How does a small protein hold a surface that pairs an exposed strand, with backbone groups in need of hydrogen bonds, with a helical face of aromatic and charged side chains? That is the problem posed by this site on the peptidase C58 YopT-type domain-containing protein from Candidatus Hamiltonella defensa.

Target sequence: MLEKNDLTKIDCNQVKNNETHDKFVSRSIDLITLNKHKGENIYILFSSSSSKYKSGHAAAIMIENQQNKVKIIFSDPSHKLFIFDYPEYFEKWFRFACSNHFWYKNCDLFRIESHIKLKK

Starting minibinder, 91 residues: MRKLKMEMEFVNEDGEEVEVEVRVDENGNITSVKVKVGDEEVVVKKLTPEELKELLKKLLKNDAEVMVMAGDGVLAIETPKPFEARFKDEE

The predicted pose of the binder on its target:
Amino acid sequence: MLEKNDLTKIDCNQVKNNETHDKFVSRSIDLITLNKHKGENIYILFSSSSSKYKSGHAAAIMIENQQNKVKIIFSDPSHKLFIFDYPEYFEKWFRFACSNHFWYKNCDLFRIESHIKLKK
Amino acid sequence: MRKLKMEMEFVNEDGEEVEVEVRVDENGNITSVKVKVGDEEVVVKKLTPEELKELLKKLLKNDAEVMVMAGDGVLAIETPKPFEARFKDEE
């Protein structure tokens, strides 16, 4: 998905669930949404893992910032697509998912790898 | 805060295209759900999150796990089937 030549990696951050669930989720949201300040089109390789269950899940997050309107798109390899017209909607959905979704609720590590797509 | 509208699309077990529109007020209450299956359309008012969950299970026509949460201006839905969901201002 993010292997095309016009994408350039910016950074990679990891968040460990080693304090409270609320801090784990909040730090992850901050790291994801701060990408809106890095350019107009940011692509994130997002992954979650659980050492307890020896499992992991990957997704792509796209952040589009046009004329101060920020849209976040969460894309799952299982062909699920979530489109959030405001970062606030993504934040609330992400908190819910981290508490209830079987792919995320027992995770102890998130990896957030940001890339930028430069316009011609 | 904002009044939320969620639009969801998927294909059920019978191959029918299903569209679901959920409206949530600023207090987090589900105020209406509009469902379109093929050329049939139904509007249901004032569902609880549990009622919406049961409705979606019936629309998916399978026993897959469905998760619904409404409140804090969020609605989250998960199923093993492909779907698209868009979260926007109600207008």

The binder's strand from Phe83 to Phe87 pairs with the target's backbone from Leu81 to Asp85, while other binder strands face the helical surface. Each candidate makes replacements in the binder, starting from the best design so far, and is compared with that design. All structures and outcomes here are computed predictions, not measurements.

What does methionine in place of Phe83, on the pairing strand, do?

Result: Computed binding goes down, and the starting design stays. The phenylalanine rests against the target's Lys80 and Phe82 while its backbone bonds to Leu81. The candidate cannot be placed reliably on the target, so its contacts are unknown, but a flexible chain may be a poor substitute for a flat ring here.

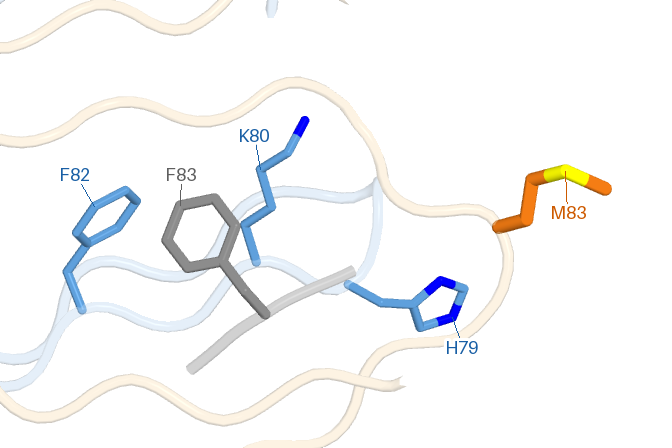
Methionine (orange) in place of Phe83 (gray), laid onto the earlier pose, with the target's His79, Lys80 and Phe82 in blue. Throughout, dashed lines are the polar contacts of just the one model drawn; some don't hold up in repeat predictions, and the text doesn't count them.

How does a candidate fare with aspartate in place of Glu65, glutamine in place of Phe83 and glycine in place of Ala85?

Result: The combination is expected to hurt greatly and is dropped. Binder Glu65, in a loop, only grazes the target's Phe102, whereas binder Phe83 and Ala85 both lean on the target's Phe82. No dependable bound structure emerges. Losing a ring and loosening the strand with glycine could both be costly, but the effects cannot be separated.

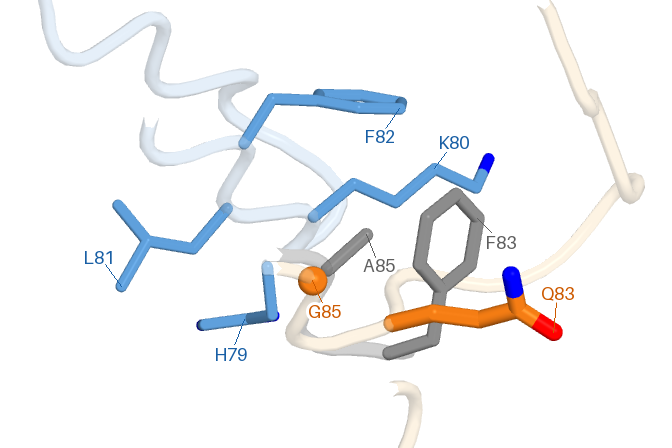
Glutamine in place of Phe83 and glycine in place of Ala85, laid onto the earlier pose, with target His79, Lys80, Leu81 and Phe82.

What follows from methionine in place of Arg86?

Result: Computed binding falls, so arginine stays. From the pairing strand it touches the target's Ile83 and forms a salt bridge with Asp85, although the target's positive Lys71 is also near. The candidate's position on the target is uncertain. Methionine keeps a long chain but has no charge, which suggests that charge or polarity is useful here.

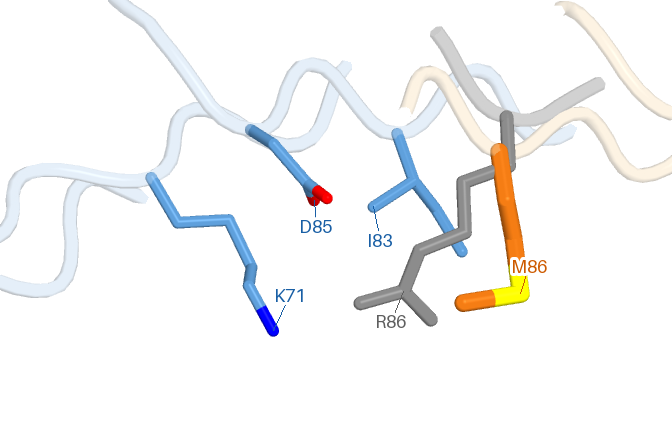
Methionine in place of Arg86, laid onto the earlier pose, with target Lys71, Ile83 and Asp85.

What about aspartate in place of Ala85?

Result: Computed binding goes down sharply, and alanine is kept. Its methyl group meets the target's Phe82, and its backbone bonds to the target's Leu81 and Ile83. The prediction settles on no trustworthy arrangement for the candidate. Aspartate generally suits strands poorly, and here it would probably press a charge against an aromatic ring.

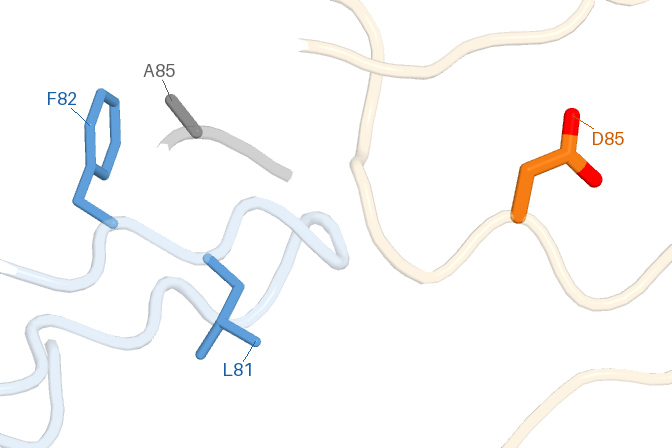
Aspartate in place of Ala85, laid onto the earlier pose, with target Leu81 and Phe82.

What happens with tyrosine in place of Arg2, valine in place of Ala76 and alanine in place of Ile77?

Result: Together they are expected to hurt, and none is carried forward. Binder Arg2, in a loop, forms a salt bridge with the target's Glu88 and lies against its Tyr89. On a binder strand, Ala76 touches target Phe96 and Ile77 just brushes target Phe82. With no reliable model of the new complex and several changes at once, no single replacement can be blamed.

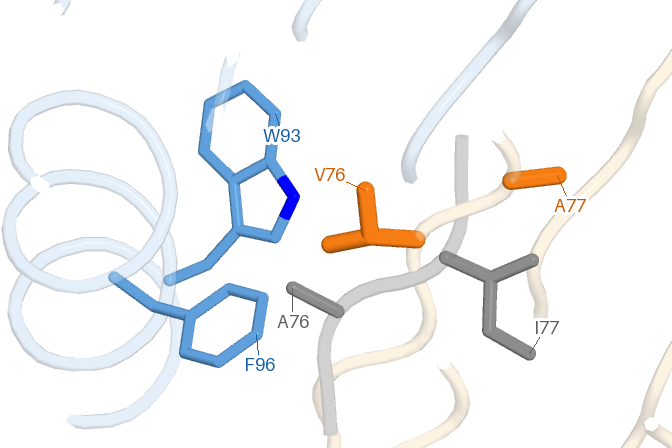
Valine in place of Ala76 and alanine in place of Ile77, with target Trp93 and Phe96.

Does reversing a charge, with lysine in place of Glu65, matter?

Result: Computed binding is about unchanged, and glutamate stays. The original loop residue hardly reaches the target's Phe102, and lysine finds no lasting contact. This position seems too peripheral for the sign of its charge to count.

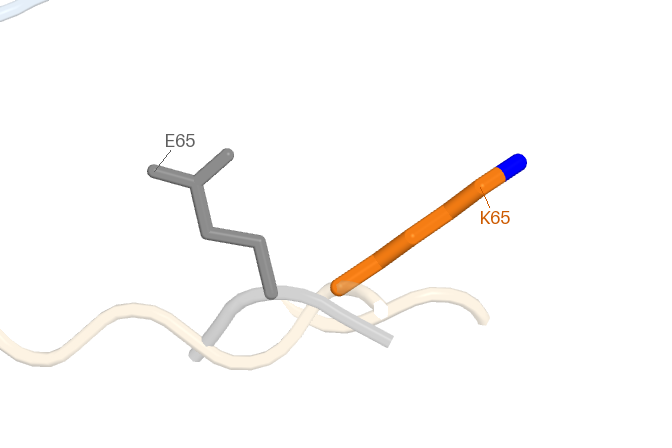
Lysine in place of Glu65, with the old binder laid onto the new pose and no target residue near enough to draw.

What is the effect of leucine in place of Ala76?

Result: Computed binding goes up greatly, and this candidate becomes the best design so far. Alanine reaches only Phe96 of the target, while leucine contacts its Trp93, Phe96, Ala97, Asn100 and His101. Binder Phe87 also gains contact with target Trp93. The larger nonpolar side chain appears to fill a hollow along the helix that a methyl group leaves open. The earlier valine is shorter and came with other replacements, so it does not contradict this reading.

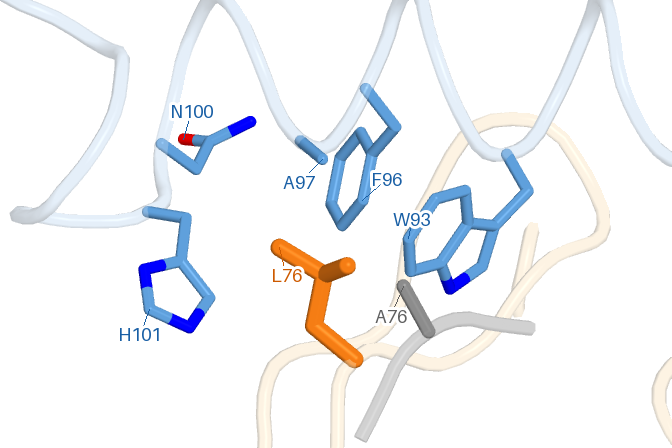
Leucine in place of Ala76, with target Trp93, Phe96, Ala97, Asn100 and His101.

On the same binder strand, what does phenylalanine in place of Val74 do?

Result: It is expected to make little difference, so valine remains. Valine contacts the target's Lys92, Trp93 and Phe96, and the ring adds Tyr89. Elsewhere, binder Asp89 gains contact with target Tyr86, but binder Arg2 loses target Tyr89, and binder Leu76 loses target Ala97 and Asn100. The gains and losses plausibly cancel.

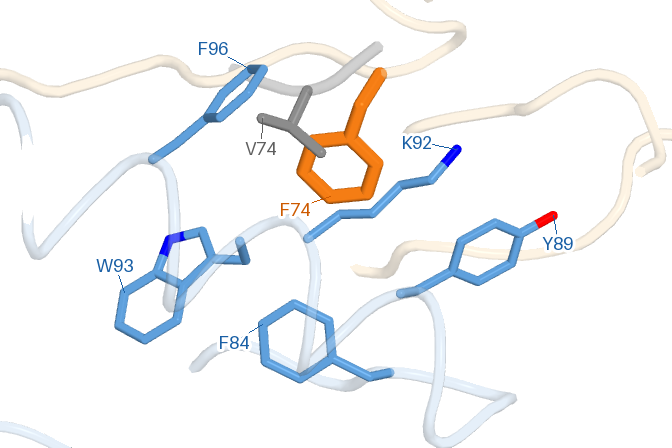
Phenylalanine in place of Val74, with target Phe84, Tyr89, Lys92, Trp93 and Phe96.

How does methionine in place of Leu4, on the binder's first strand, fare?

Result: This replacement is expected to help, and it joins Leu76 in the best design so far. Both side chains lie against the target's Tyr89, and binder Asp89 loses a backbone hydrogen bond to that tyrosine. The contacts do not explain the gain, though unbranched methionine may adapt more easily to the ring.

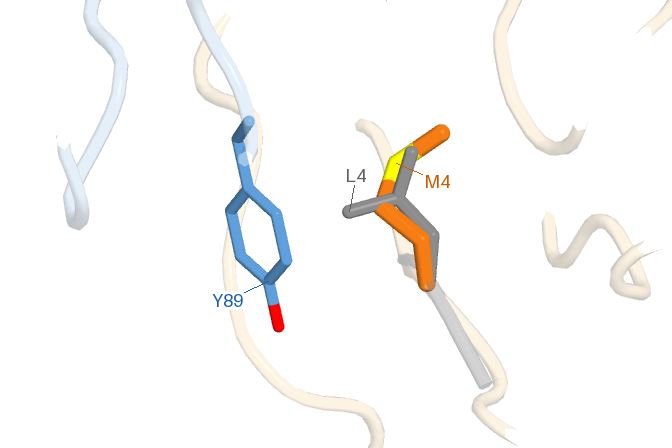
Methionine in place of Leu4, with target Tyr89.

With Met4 now in the binder, what comes of phenylalanine in place of Val74?

Result: Computed binding goes down, and the candidate is set aside. The ring keeps valine's contacts with the target's Lys92 and Trp93 but loses Phe96. Binder Asp72 also loses target Phe96, and binder Leu76 loses target Ala97, although binder Phe87 gains target Phe82. The extra bulk seems to disturb neighboring contacts.

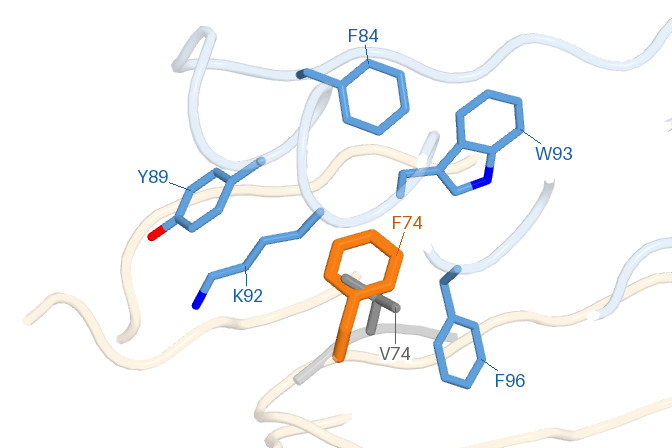
Phenylalanine in place of Val74, with target Phe84, Tyr89, Lys92, Trp93 and Phe96.

What does leucine in place of Met69 change?

Result: Computed binding holds roughly level, and the candidate is not adopted. Either side chain reaches from this binder strand to the target's Phe96 and Asn100, though with leucine, binder Val74 loses contact with target Trp93. The two similarly sized nonpolar residues appear to do much the same job.

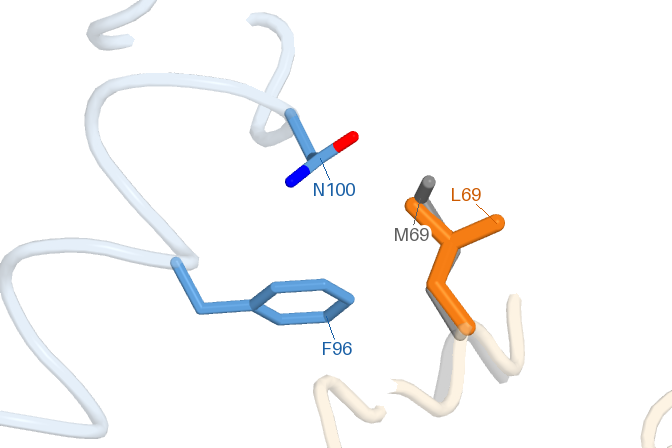
Leucine in place of Met69, with target Phe96 and Asn100.

What if leucine in place of Met69 comes with lysine in place of Glu84 and proline in place of Asp89?

Result: Computed binding goes up, and all three enter the best design so far. Binder Leu69 still meets target Phe96 and Asn100, and binder Lys84, like the glutamate, lies across target Leu81 and Ile83. At the end of the pairing strand, proline gives up aspartate's hydrogen bonds to the target's Tyr86 and Tyr89 and rests against its Asp85 and Tyr86. Binder Arg2 gains a hydrogen bond to that same Tyr86. Since Leu69 alone changes little, the benefit probably involves lysine, proline or the combination, but neither is tested separately.

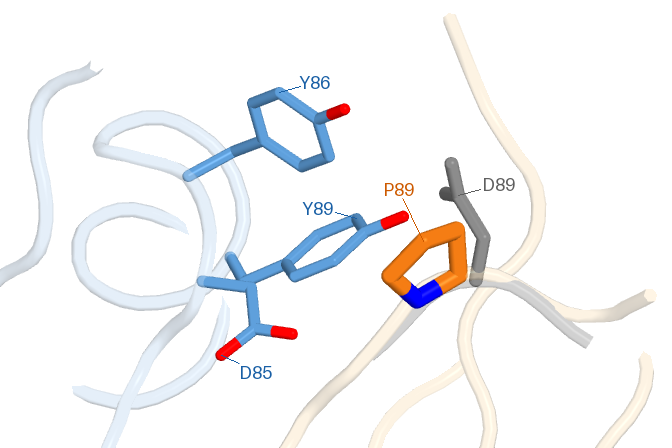
Proline in place of Asp89, with target Asp85, Tyr86 and Tyr89.

How does this updated binder respond to phenylalanine in place of Val74?

Result: The replacement is expected to hurt, so valine stays. The ring adds the target's Tyr89 to valine's contacts with Lys92 and Trp93, and binder Glu78 is no longer near the like-charged target Asp76. However, binder Arg2 loses its hydrogen bond to target Tyr86, and binder Leu76 loses target Ala97. That Ala97 contact disappears in every candidate with this ring, suggesting that it interferes with the seating of the leucine.

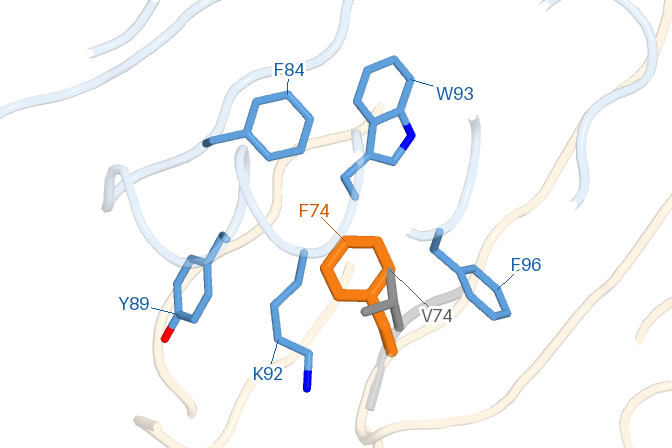
Phenylalanine in place of Val74, with target Phe84, Tyr89, Lys92, Trp93 and Phe96.

What happens with leucine in place of Met67?

Result: Computed binding drops, and methionine is retained. In the best design so far, this strand residue touches Phe102 in a target loop, whereas leucine meets the target's Phe96, Asn100 and His101. Touching more residues need not mean a better fit. Methionine's reach may be worth more than added contact in an area that binder Leu76 already covers.

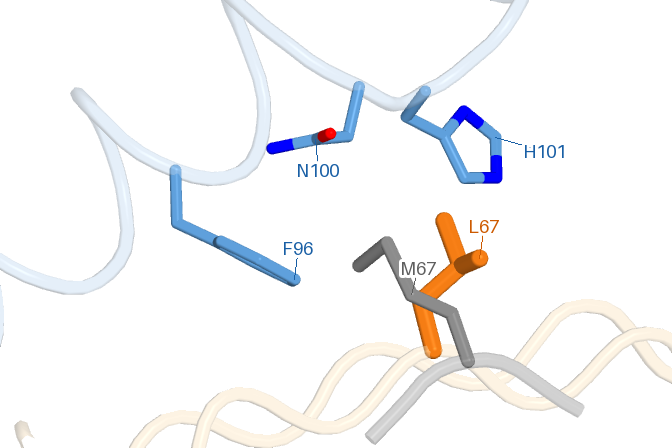
Leucine in place of Met67, with the old binder laid onto the new pose beside target Phe96, Asn100 and His101.

What does alanine in place of Leu76 do at this stage?

Result: It is expected to hurt severely, and leucine stays. Leucine's contacts with the target's Trp93, Phe96, Ala97, Asn100 and His101 vanish, and alanine makes no persistent contact of its own. Binder Met1 also loses target Lys92, and binder Phe87 loses target Trp93. This reversal supports the idea that leucine anchors the surrounding interface.

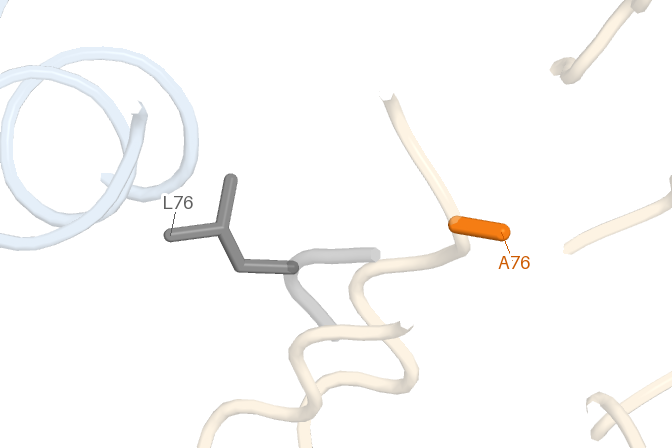
Alanine in place of Leu76, with the old binder laid onto the new pose and no target residue near enough to draw.

How does lysine in place of Arg86 compare?

Result: Computed binding barely moves, and arginine is kept. Lysine preserves the contact with the target's Ile83 but has neither the salt bridge to its Asp85 nor the close approach to its Lys71. Losing an attraction and a repulsion may balance out. Given the decline with methionine, a positive or polar side chain seems to matter more than that particular salt bridge.

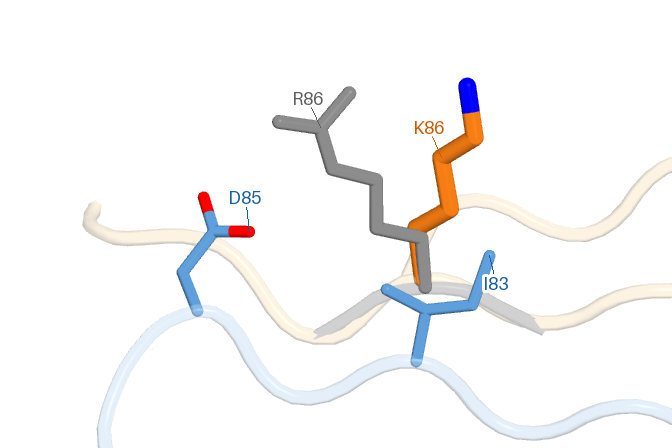
Lysine in place of Arg86, with target Ile83 and Asp85.

The best design overall carries Met4, Leu69, Leu76, Lys84 and Pro89. Its interface is confidently modelled, and its computed binding is far above that of the starting design.

Final sequence: MRKMKMEMEFVNEDGEEVEVEVRVDENGNITSVKVKVGDEEVVVKKLTPEELKELLKKLLKNDAEVMVLAGDGVLLIETPKPFKARFKPEE

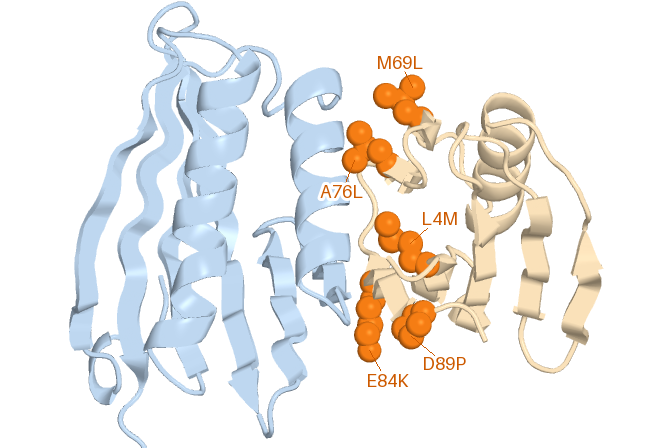
The whole final complex, with the target pale blue, the binder pale orange and the side chains that differ from the start as orange spheres.

The predictions favor a binder that pairs with the target's exposed strand and fits nonpolar side chains against its helical face. The clearest preference is for leucine at binder position 76, reaching the target surface from Trp93 to His101. Around it, they favor compact valine at 74, methionine at 67 and either leucine or methionine at 69, with methionine at 4 against the target's Tyr89.

Along the binder's pairing strand, the favored pattern is an aromatic ring at 83 and alanine at 85, both against the target's Phe82, and arginine or lysine at 86. Binder Lys84 and Pro89 are supported only as part of a group. Binder Glu78, with its salt bridge to target Lys80, and binder Phe87, among the target's aromatic rings, also carry contacts but are never varied. The predictions argue against shrinking binder position 76 to alanine, enlarging 74 to phenylalanine, or putting leucine at 67, aspartate at 85 or methionine at 83 or 86.